Designing a nanobody against 6-carboxy-5,6,7,8-tetrahydropterin synthase

The target is 6-carboxy-5,6,7,8-tetrahydropterin synthase, a bacterial enzyme. The site is a surface of helices and an adjoining loop, where hydrophobic side chains lie among acidic and basic ones. Every structure and binding outcome here is a computational prediction, not a measurement.

The target sequence: MKLEVYREVQFSSAHRLRNYRGKCENLHGHNWRVRLFVTREKLDETGFVMDFKVLDAVLKDIMELLDHKDLNSLKEFETVNPTAENIALLVFRLAEEKISVIDKEAKVSKVCVWESDKSCAIVEA

The starting binder, a nanobody of 119 residues: QVQLVESGGGLVQAGGSLRLSCAASGSISSFLIMGWYRQAPGKQRELVAAIVGDGATSYADSVKGRFTISRDNAKNTVYLQMNSLKPGDTAVYYCNLKRILVYGSEDYWGQGTQVTVSS

Structure prediction before any mutation:
């Protein structure tokens, strides 16, 4: 049996799609929504997969990198477009690195990034 | 490009203390993962301490309770306070800053500073 928890945050940033024809080739903004899912095979001694306050702190650090930015100007998106998919991949990798330092038995299982209320990209382990 | 300069190493007697500093040539606030590694002769480089984000820290078992990692974003500097030093702590200590990309990562390393603990 696999137990999983998540926390959700939002950030506001602009992006554009390089080498794309359409409205998205021009700089524009979104209120991006992000869910980070973490799983554990056996609960810790307190009975958690991971404390929600710890997950919030992980997400806060990641959001400070992304929030109120022109995403195309970030080094992280220098060679790839900041699509919802690539934002989700970056968040997944950042969370993996941070969580591996905090808790060696917890694993990032999924990241969901909403570009809008109905448009979501999902990265699963 | 970010350049890292370590300082604070040297020769110290067992039981003594040293404070290592790693000064960066640019802002460190955009790096989510910072760490100190060490390499003793004939051994692989090992993680000693890491600091993540707002100050979540991790330590190798051999240094827990004796070493403390910290960062000062205003000074673009990462520190390692080493107390109760033992001869087994003798190594070259390296500072590392890591940026995670969508694909791959960028690691920045200092040149290292020698720490020698005599008995």

Numbering is sequential along each chain and follows no antibody scheme. Replacements are always in the binder's loops, CDR1, CDR2 and CDR3. Each mutant is made from and compared with the running best, initially the starting design.

With Leu101Arg and Glu106Arg in CDR3, the binder is predicted to bind far worse. Its Leu101 originally rests against target Lys75 and Glu76, while its Glu106 forms a salt bridge with that lysine. The mutant cannot be placed reliably, but removing an acid and adding two positive charges near a lysine may well cause repulsion.

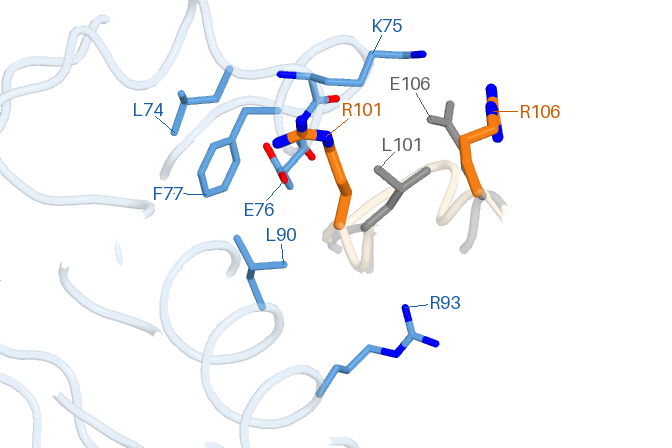
Leu101Arg and Glu106Arg overlaid on the earlier pose near target Lys75, Glu76 and Arg93, with old side chains gray, new ones orange and target residues blue. Throughout, dashed lines are the polar contacts of just the one model drawn; only those that persist from model to model count as bonds in the text.

Predicted affinity for the Ser58Ile and Val102Gln mutant drops sharply. In the starting design, binder Ser58 in CDR2 touches target Val101, and binder Val102 in CDR3 nestles among target Phe77, Val80, Asn86 and Leu89. No dependable complex emerges for the mutant. A polar glutamine probably suits that largely hydrophobic patch poorly, though either replacement could be responsible.

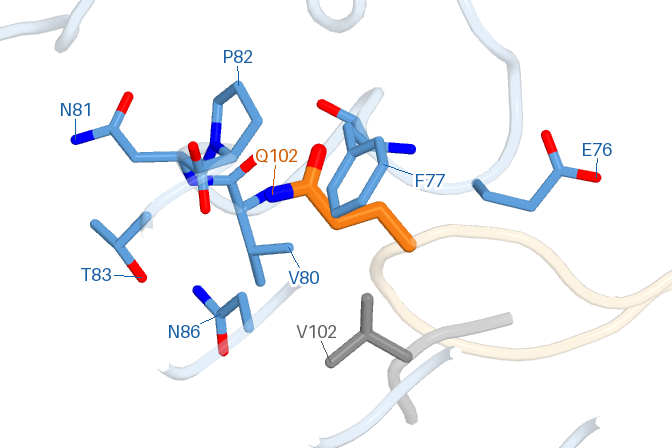
Val102Gln overlaid on the earlier pose near target Phe77, Val80 and Asn86.

The outcome of Ile33Leu, Ser58Glu, Ile100Met and Leu101Pro is a predicted loss of binding. Binder Ile33 in CDR1 starts against target Glu97, and binder Ile100 in CDR3 lies along a helix at target Arg93, Leu94 and Glu97. The mutant moves elsewhere: its Leu33 meets target Leu27 and His28, its Glu58 pairs with target Arg16, and its Met100 covers target Gly29 to Asn31. Proline may disturb the backbone hydrogen bond that binder Leu101 makes with target Arg93.

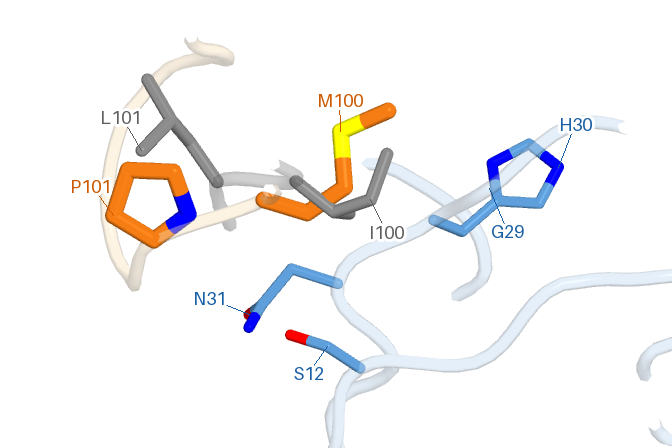
Ile100Met and Leu101Pro near target Gly29, His30 and Asn31, with the old binder overlaid on the mutant's pose.

Swapping in Ala50Trp and Val52Gln in CDR2 is expected to leave a much weaker binder. Binder Ala50 has no consistent contact, whereas its neighbor Val52 sits against target Lys98 and Val101. The mutant's position is uncertain. Tryptophan might crowd the loop, and glutamine might spoil a small nonpolar contact.

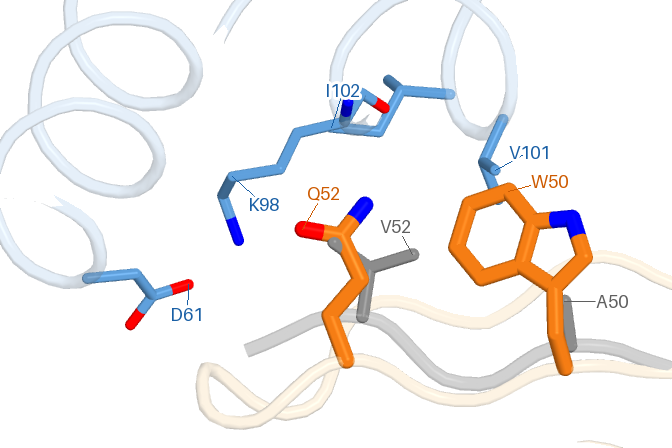
Ala50Trp and Val52Gln overlaid on the earlier pose near target Lys98 and Val101.

With Ile100Lys and Val102Tyr in place, modelled binding is far worse. Both replacements remove branched hydrophobic side chains from CDR3, and no convincing bound arrangement remains. The lysine would bring a positive charge near target Arg93, while the tyrosine may be too large for the space beside target Phe77.

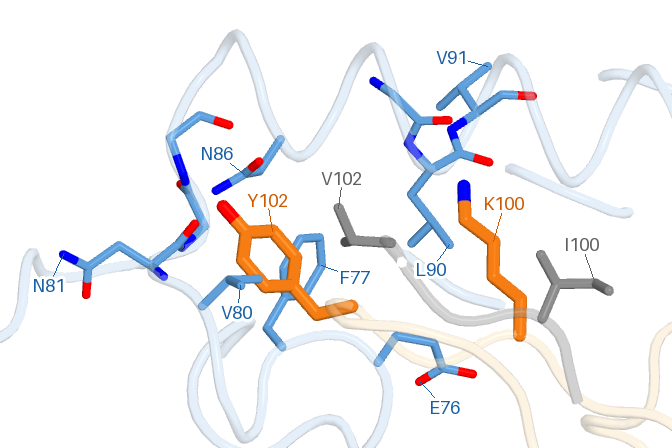
Ile100Lys and Val102Tyr overlaid on the earlier pose near target Phe77, Val80 and Leu89.

Predicted affinity for the Ser58His and Leu101Val mutant falls steeply. The original side chains touch target Val101 and the target's Lys75 and Glu76, respectively. These look like modest changes, yet the mutant has no reliable placement, and the contacts do not explain so large a loss.

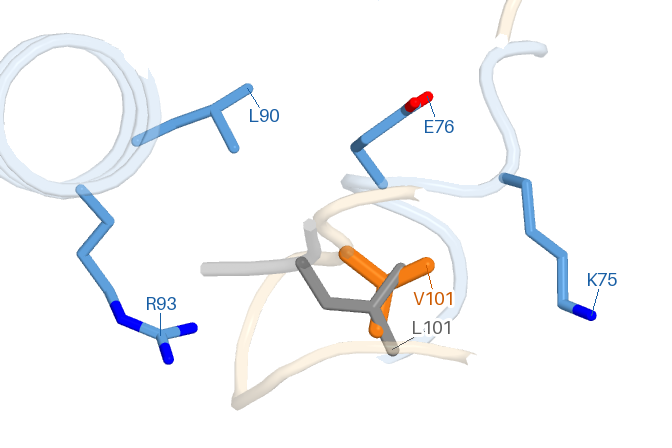
Leu101Val overlaid on the earlier pose near target Lys75, Glu76 and Arg93.

The computed outcome of Ile100Gly and Val102Phe is a large loss of binding, again without a trustworthy complex. Glycine removes the side chain that covers target Leu94 and may loosen CDR3. Phenylalanine keeps binder position 102 hydrophobic, but could overfill the space that valine occupies.

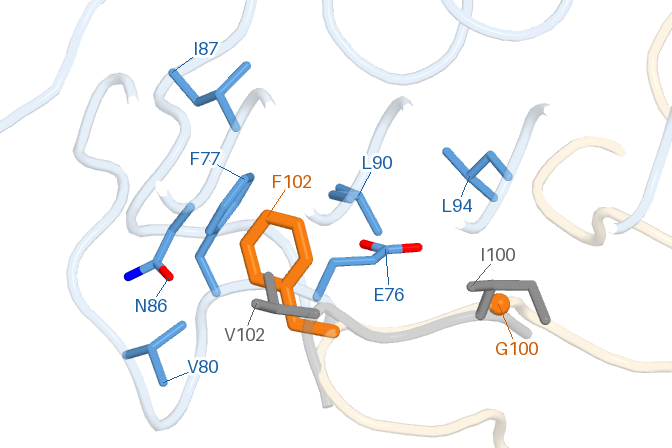
Ile100Gly and Val102Phe overlaid on the earlier pose near target Phe77, Val80 and Leu94.

Swapping in Gly53Tyr and Ile100Val leaves predicted binding about as good as before, but in a different pose. Binder Gly53 in CDR2 only grazes target Asp61 and Lys98, whereas the tyrosine meets target His68. Binder residue 100 leaves its helix for target Gly29, His30 and Asn31. The tie therefore says little about valine at the original site, and the starting design remains the running best.

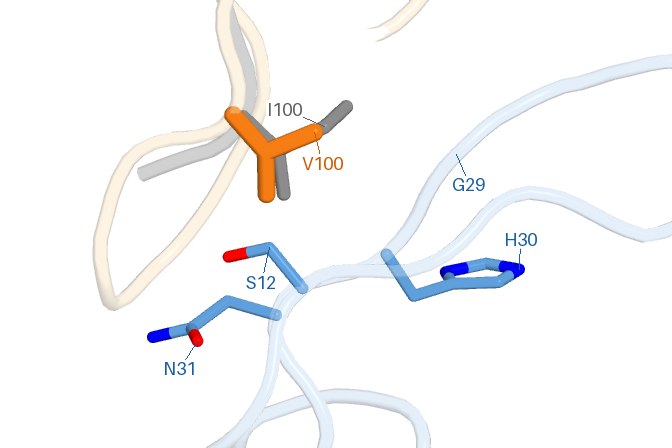
Ile100Val near target Gly29, His30 and Asn31, with the old binder overlaid on the mutant's pose.

With Phe31Trp and Arg99Leu in place, the binder is predicted to bind better. Its Phe31 in CDR1 has no stable partner, but tryptophan, with a larger ring and an NH donor, hydrogen bonds to target Asp61 and reaches target Leu65 and Leu94. In CDR3, the leucine gives up arginine's salt bridge with target Glu76 but still touches target Lys75, now without a like charge. Binder Ser29 also gains a hydrogen bond to target Glu76, and binder Asp54 a salt bridge with target Lys98. Either added packing or reduced repulsion could help, and both replacements enter the running best.

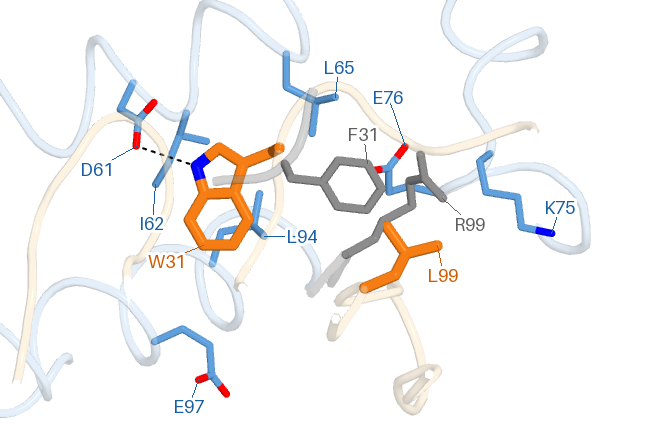
Phe31Trp and Arg99Leu with target Asp61, Leu65, Lys75, Glu76 and Leu94.

Predicted affinity for the Ser29Thr, Asp54Arg, Leu101Ile and Tyr103Val mutant goes down heavily. The first two alter the residues behind those newly gained polar bonds. The others reshape the contact with target Glu76 and remove an aromatic ring from target Val80 and Leu89. With no credible pose and four changes, the cause stays open.

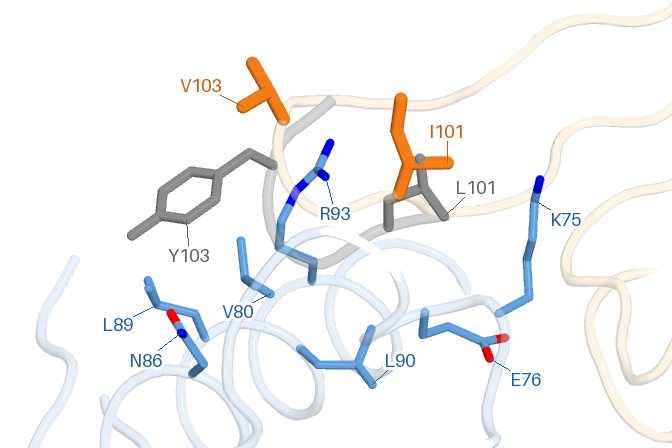
Leu101Ile and Tyr103Val overlaid on the earlier pose near target Glu76, Val80 and Leu89.

The outcome of Asp54Lys and Ile100Arg is a loss of modelled binding. Binder residue 54 trades its salt bridge with target Lys98 for one with target Glu64. The new arginine still touches target Leu94 and pairs with target Glu97, but sits close to the positive target Arg93. The new bridges perhaps fail to repay that repulsion and the loss of isoleucine's fit.

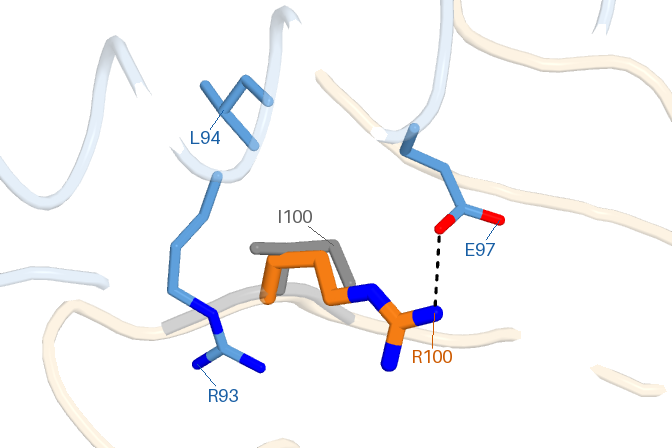
Ile100Arg with target Arg93, Leu94 and Glu97.

Swapping in Val52Tyr and Glu106Trp gives a far weaker binder in the prediction, with no settled pose. Binder Glu106 only brushes target Lys75 in the running best, so there is little direct contact to lose there. Tyrosine may not fit where valine meets target Lys98 and Val101, although the tryptophan's bulk could also interfere.

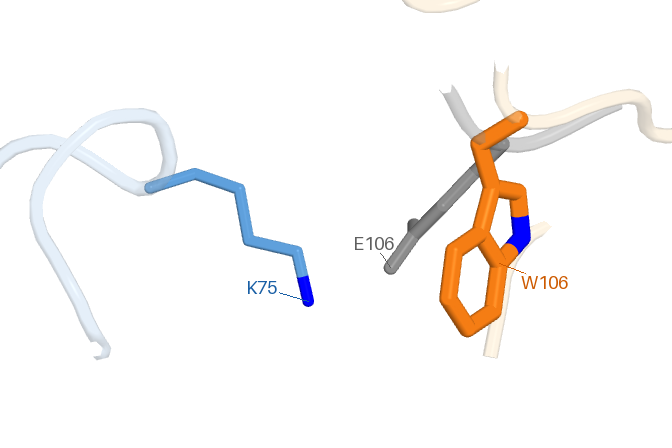
Glu106Trp overlaid on the earlier pose near target Lys75.

With Ala56Leu and Gly104Tyr in place, the binder is expected to bind better. Its Ala56 in CDR2 scarcely reaches the target, while leucine extends onto target Ala57, Val58 and Ile102, a natural match for a nonpolar side chain. Binder residue 104 in CDR3 keeps its backbone hydrogen bond to target Arg93. Binder Leu32 and Val52 gain backbone hydrogen bonds to target Lys98, while binder Asp54 loses both its bridge to that lysine and its close approach to target Asp61. Both replacements are carried forward.

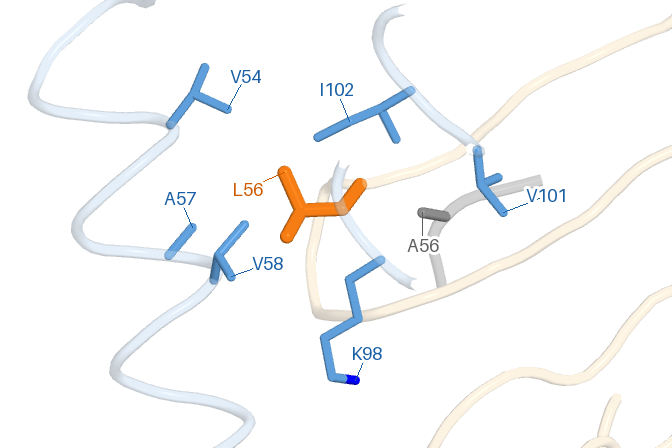
Ala56Leu with target Ala57, Val58 and Ile102.

Predicted affinity for the Ser30Arg and Ile33Met mutant goes down sharply. In CDR1, a serine touching target Leu65 becomes an arginine bridging target Asp61 and Glu64. The methionine keeps contact with target Glu97 but exchanges target Lys98 for target Val101. The cost may lie elsewhere: binder Val52 loses its backbone hydrogen bond, binder Leu56 leaves target Val58, and Arg71 in the binder's framework loses a salt bridge with target Asp61.

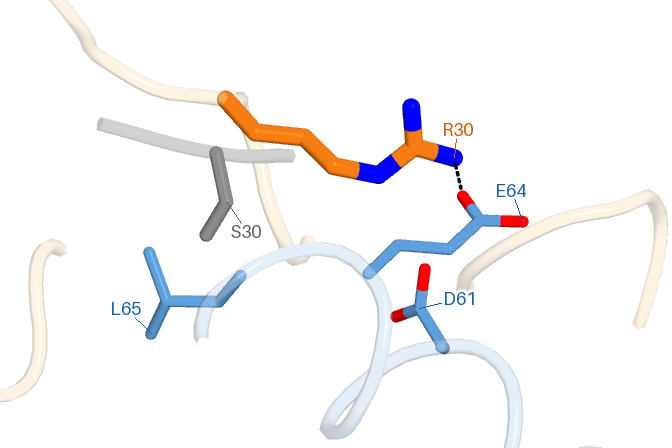
Ser30Arg with target Asp61, Glu64 and Leu65.

The outcome of Ser30Arg, Trp31Phe, Leu101Arg and Tyr104Gly is a predicted gain in binding, and this mutant becomes the running best. Binder Arg30 again bridges target Asp61 and Glu64, this time keeping contact with target Leu65. Binder Arg101 trades leucine's contact with target Glu76 for a salt bridge with target Glu78 and a hydrogen bond to the backbone of target Lys75, despite that lysine's charge.

The other two replacements restore starting residues. Binder Trp31 is by now making only glancing contact, and phenylalanine makes no lasting one, while Gly104 retains the backbone bond to target Arg93. Hydrogen bonds from binder Ser29, Tyr103 and Ser105 are lost. Each arginine also appears in an earlier mutant predicted to be far worse, so those losses may reflect the accompanying replacements or the surrounding sequence.

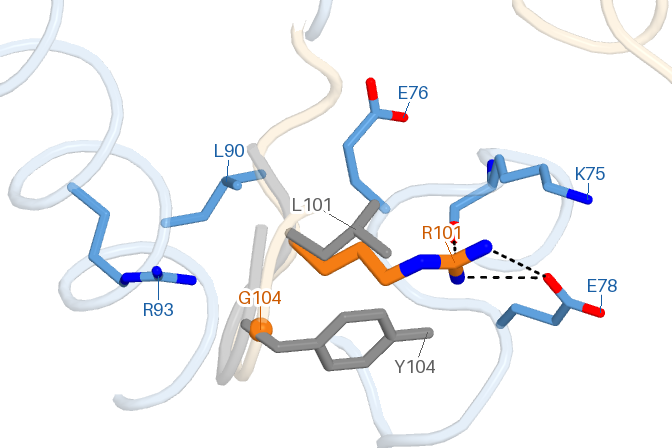
Leu101Arg and Tyr104Gly with target Lys75, Glu78 and Arg93.

Swapping in Val52Pro and Ser58Lys is predicted to leave a weaker binder. Proline preserves valine's contacts and adds target Ile102. Lysine still touches target Val101 but lacks serine's hydrogen bond to its backbone. Meanwhile, binder Asp54 loses a salt bridge with target Lys60 and approaches the like-charged target Glu64. These polar costs plausibly outweigh the extra packing.

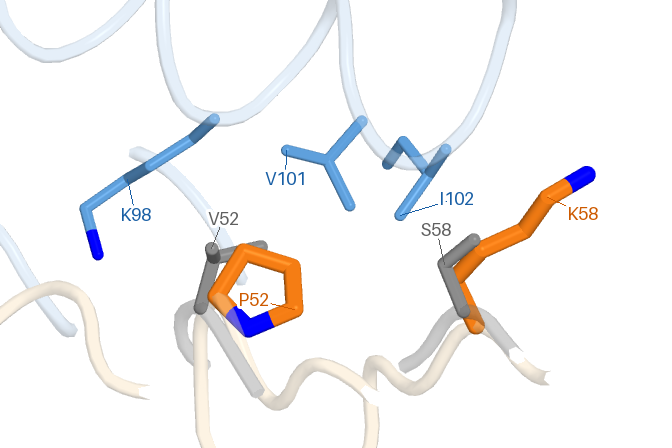
Val52Pro and Ser58Lys with target Lys98, Val101 and Ile102.

With Val52Asp and Tyr108Glu in place, computed binding is far worse, and the complex is poorly defined. Binder Tyr108 in CDR3 only skims target Lys75, so suspicion falls more on the aspartate. Although target Lys98 is nearby, burying a charge against target Val101 is likely to be costly.

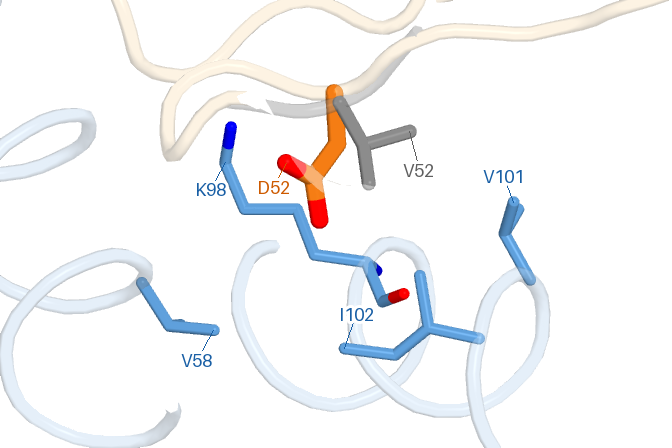
Val52Asp overlaid on the earlier pose near target Lys98, Val101 and Ile102.

The best design overall carries Ser30Arg, Ala56Leu, Arg99Leu and Leu101Arg. It is predicted to bind far better than the start, and its interface is modelled with confidence.

Its sequence: QVQLVESGGGLVQAGGSLRLSCAASGSISRFLIMGWYRQAPGKQRELVAAIVGDGLTSYADSVKGRFTISRDNAKNTVYLQMNSLKPGDTAVYYCNLKLIRVYGSEDYWGQGTQVTVSS

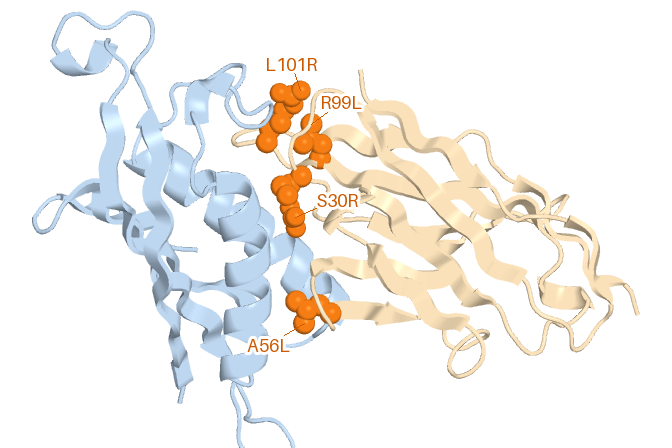
The whole final complex, with the target pale blue, the binder pale orange and side chains that differ from the start as orange spheres.

The predictions favor a hydrophobic core in the binder's CDR3: Ile100 against target Leu94, a compact Val102 beside target Phe77, and Tyr103 over target Val80 and Leu89. Backbone hydrogen bonds tie this loop to target Arg93. In CDR2 they favor a small nonpolar Val52, a hydrogen-bonding Ser58 and a Leu56 long enough to reach target Val58 and Ile102, with CDR1's Leu32 and Ile33 adding further packing.

Around that core, they favor charges with suitable partners, such as binder Arg30 with target Asp61 and Glu64, binder Lys98 with target Glu97, and binder Arg101 with target Glu78, alongside a neutral binder residue 99 next to target Lys75. They disfavor designs with aromatic or polar side chains at binder positions 52 and 102, or with glycine or a positive charge at 100. Since every mutant combines replacements, these preferences are inferred from combinations, and none is established for a single residue alone.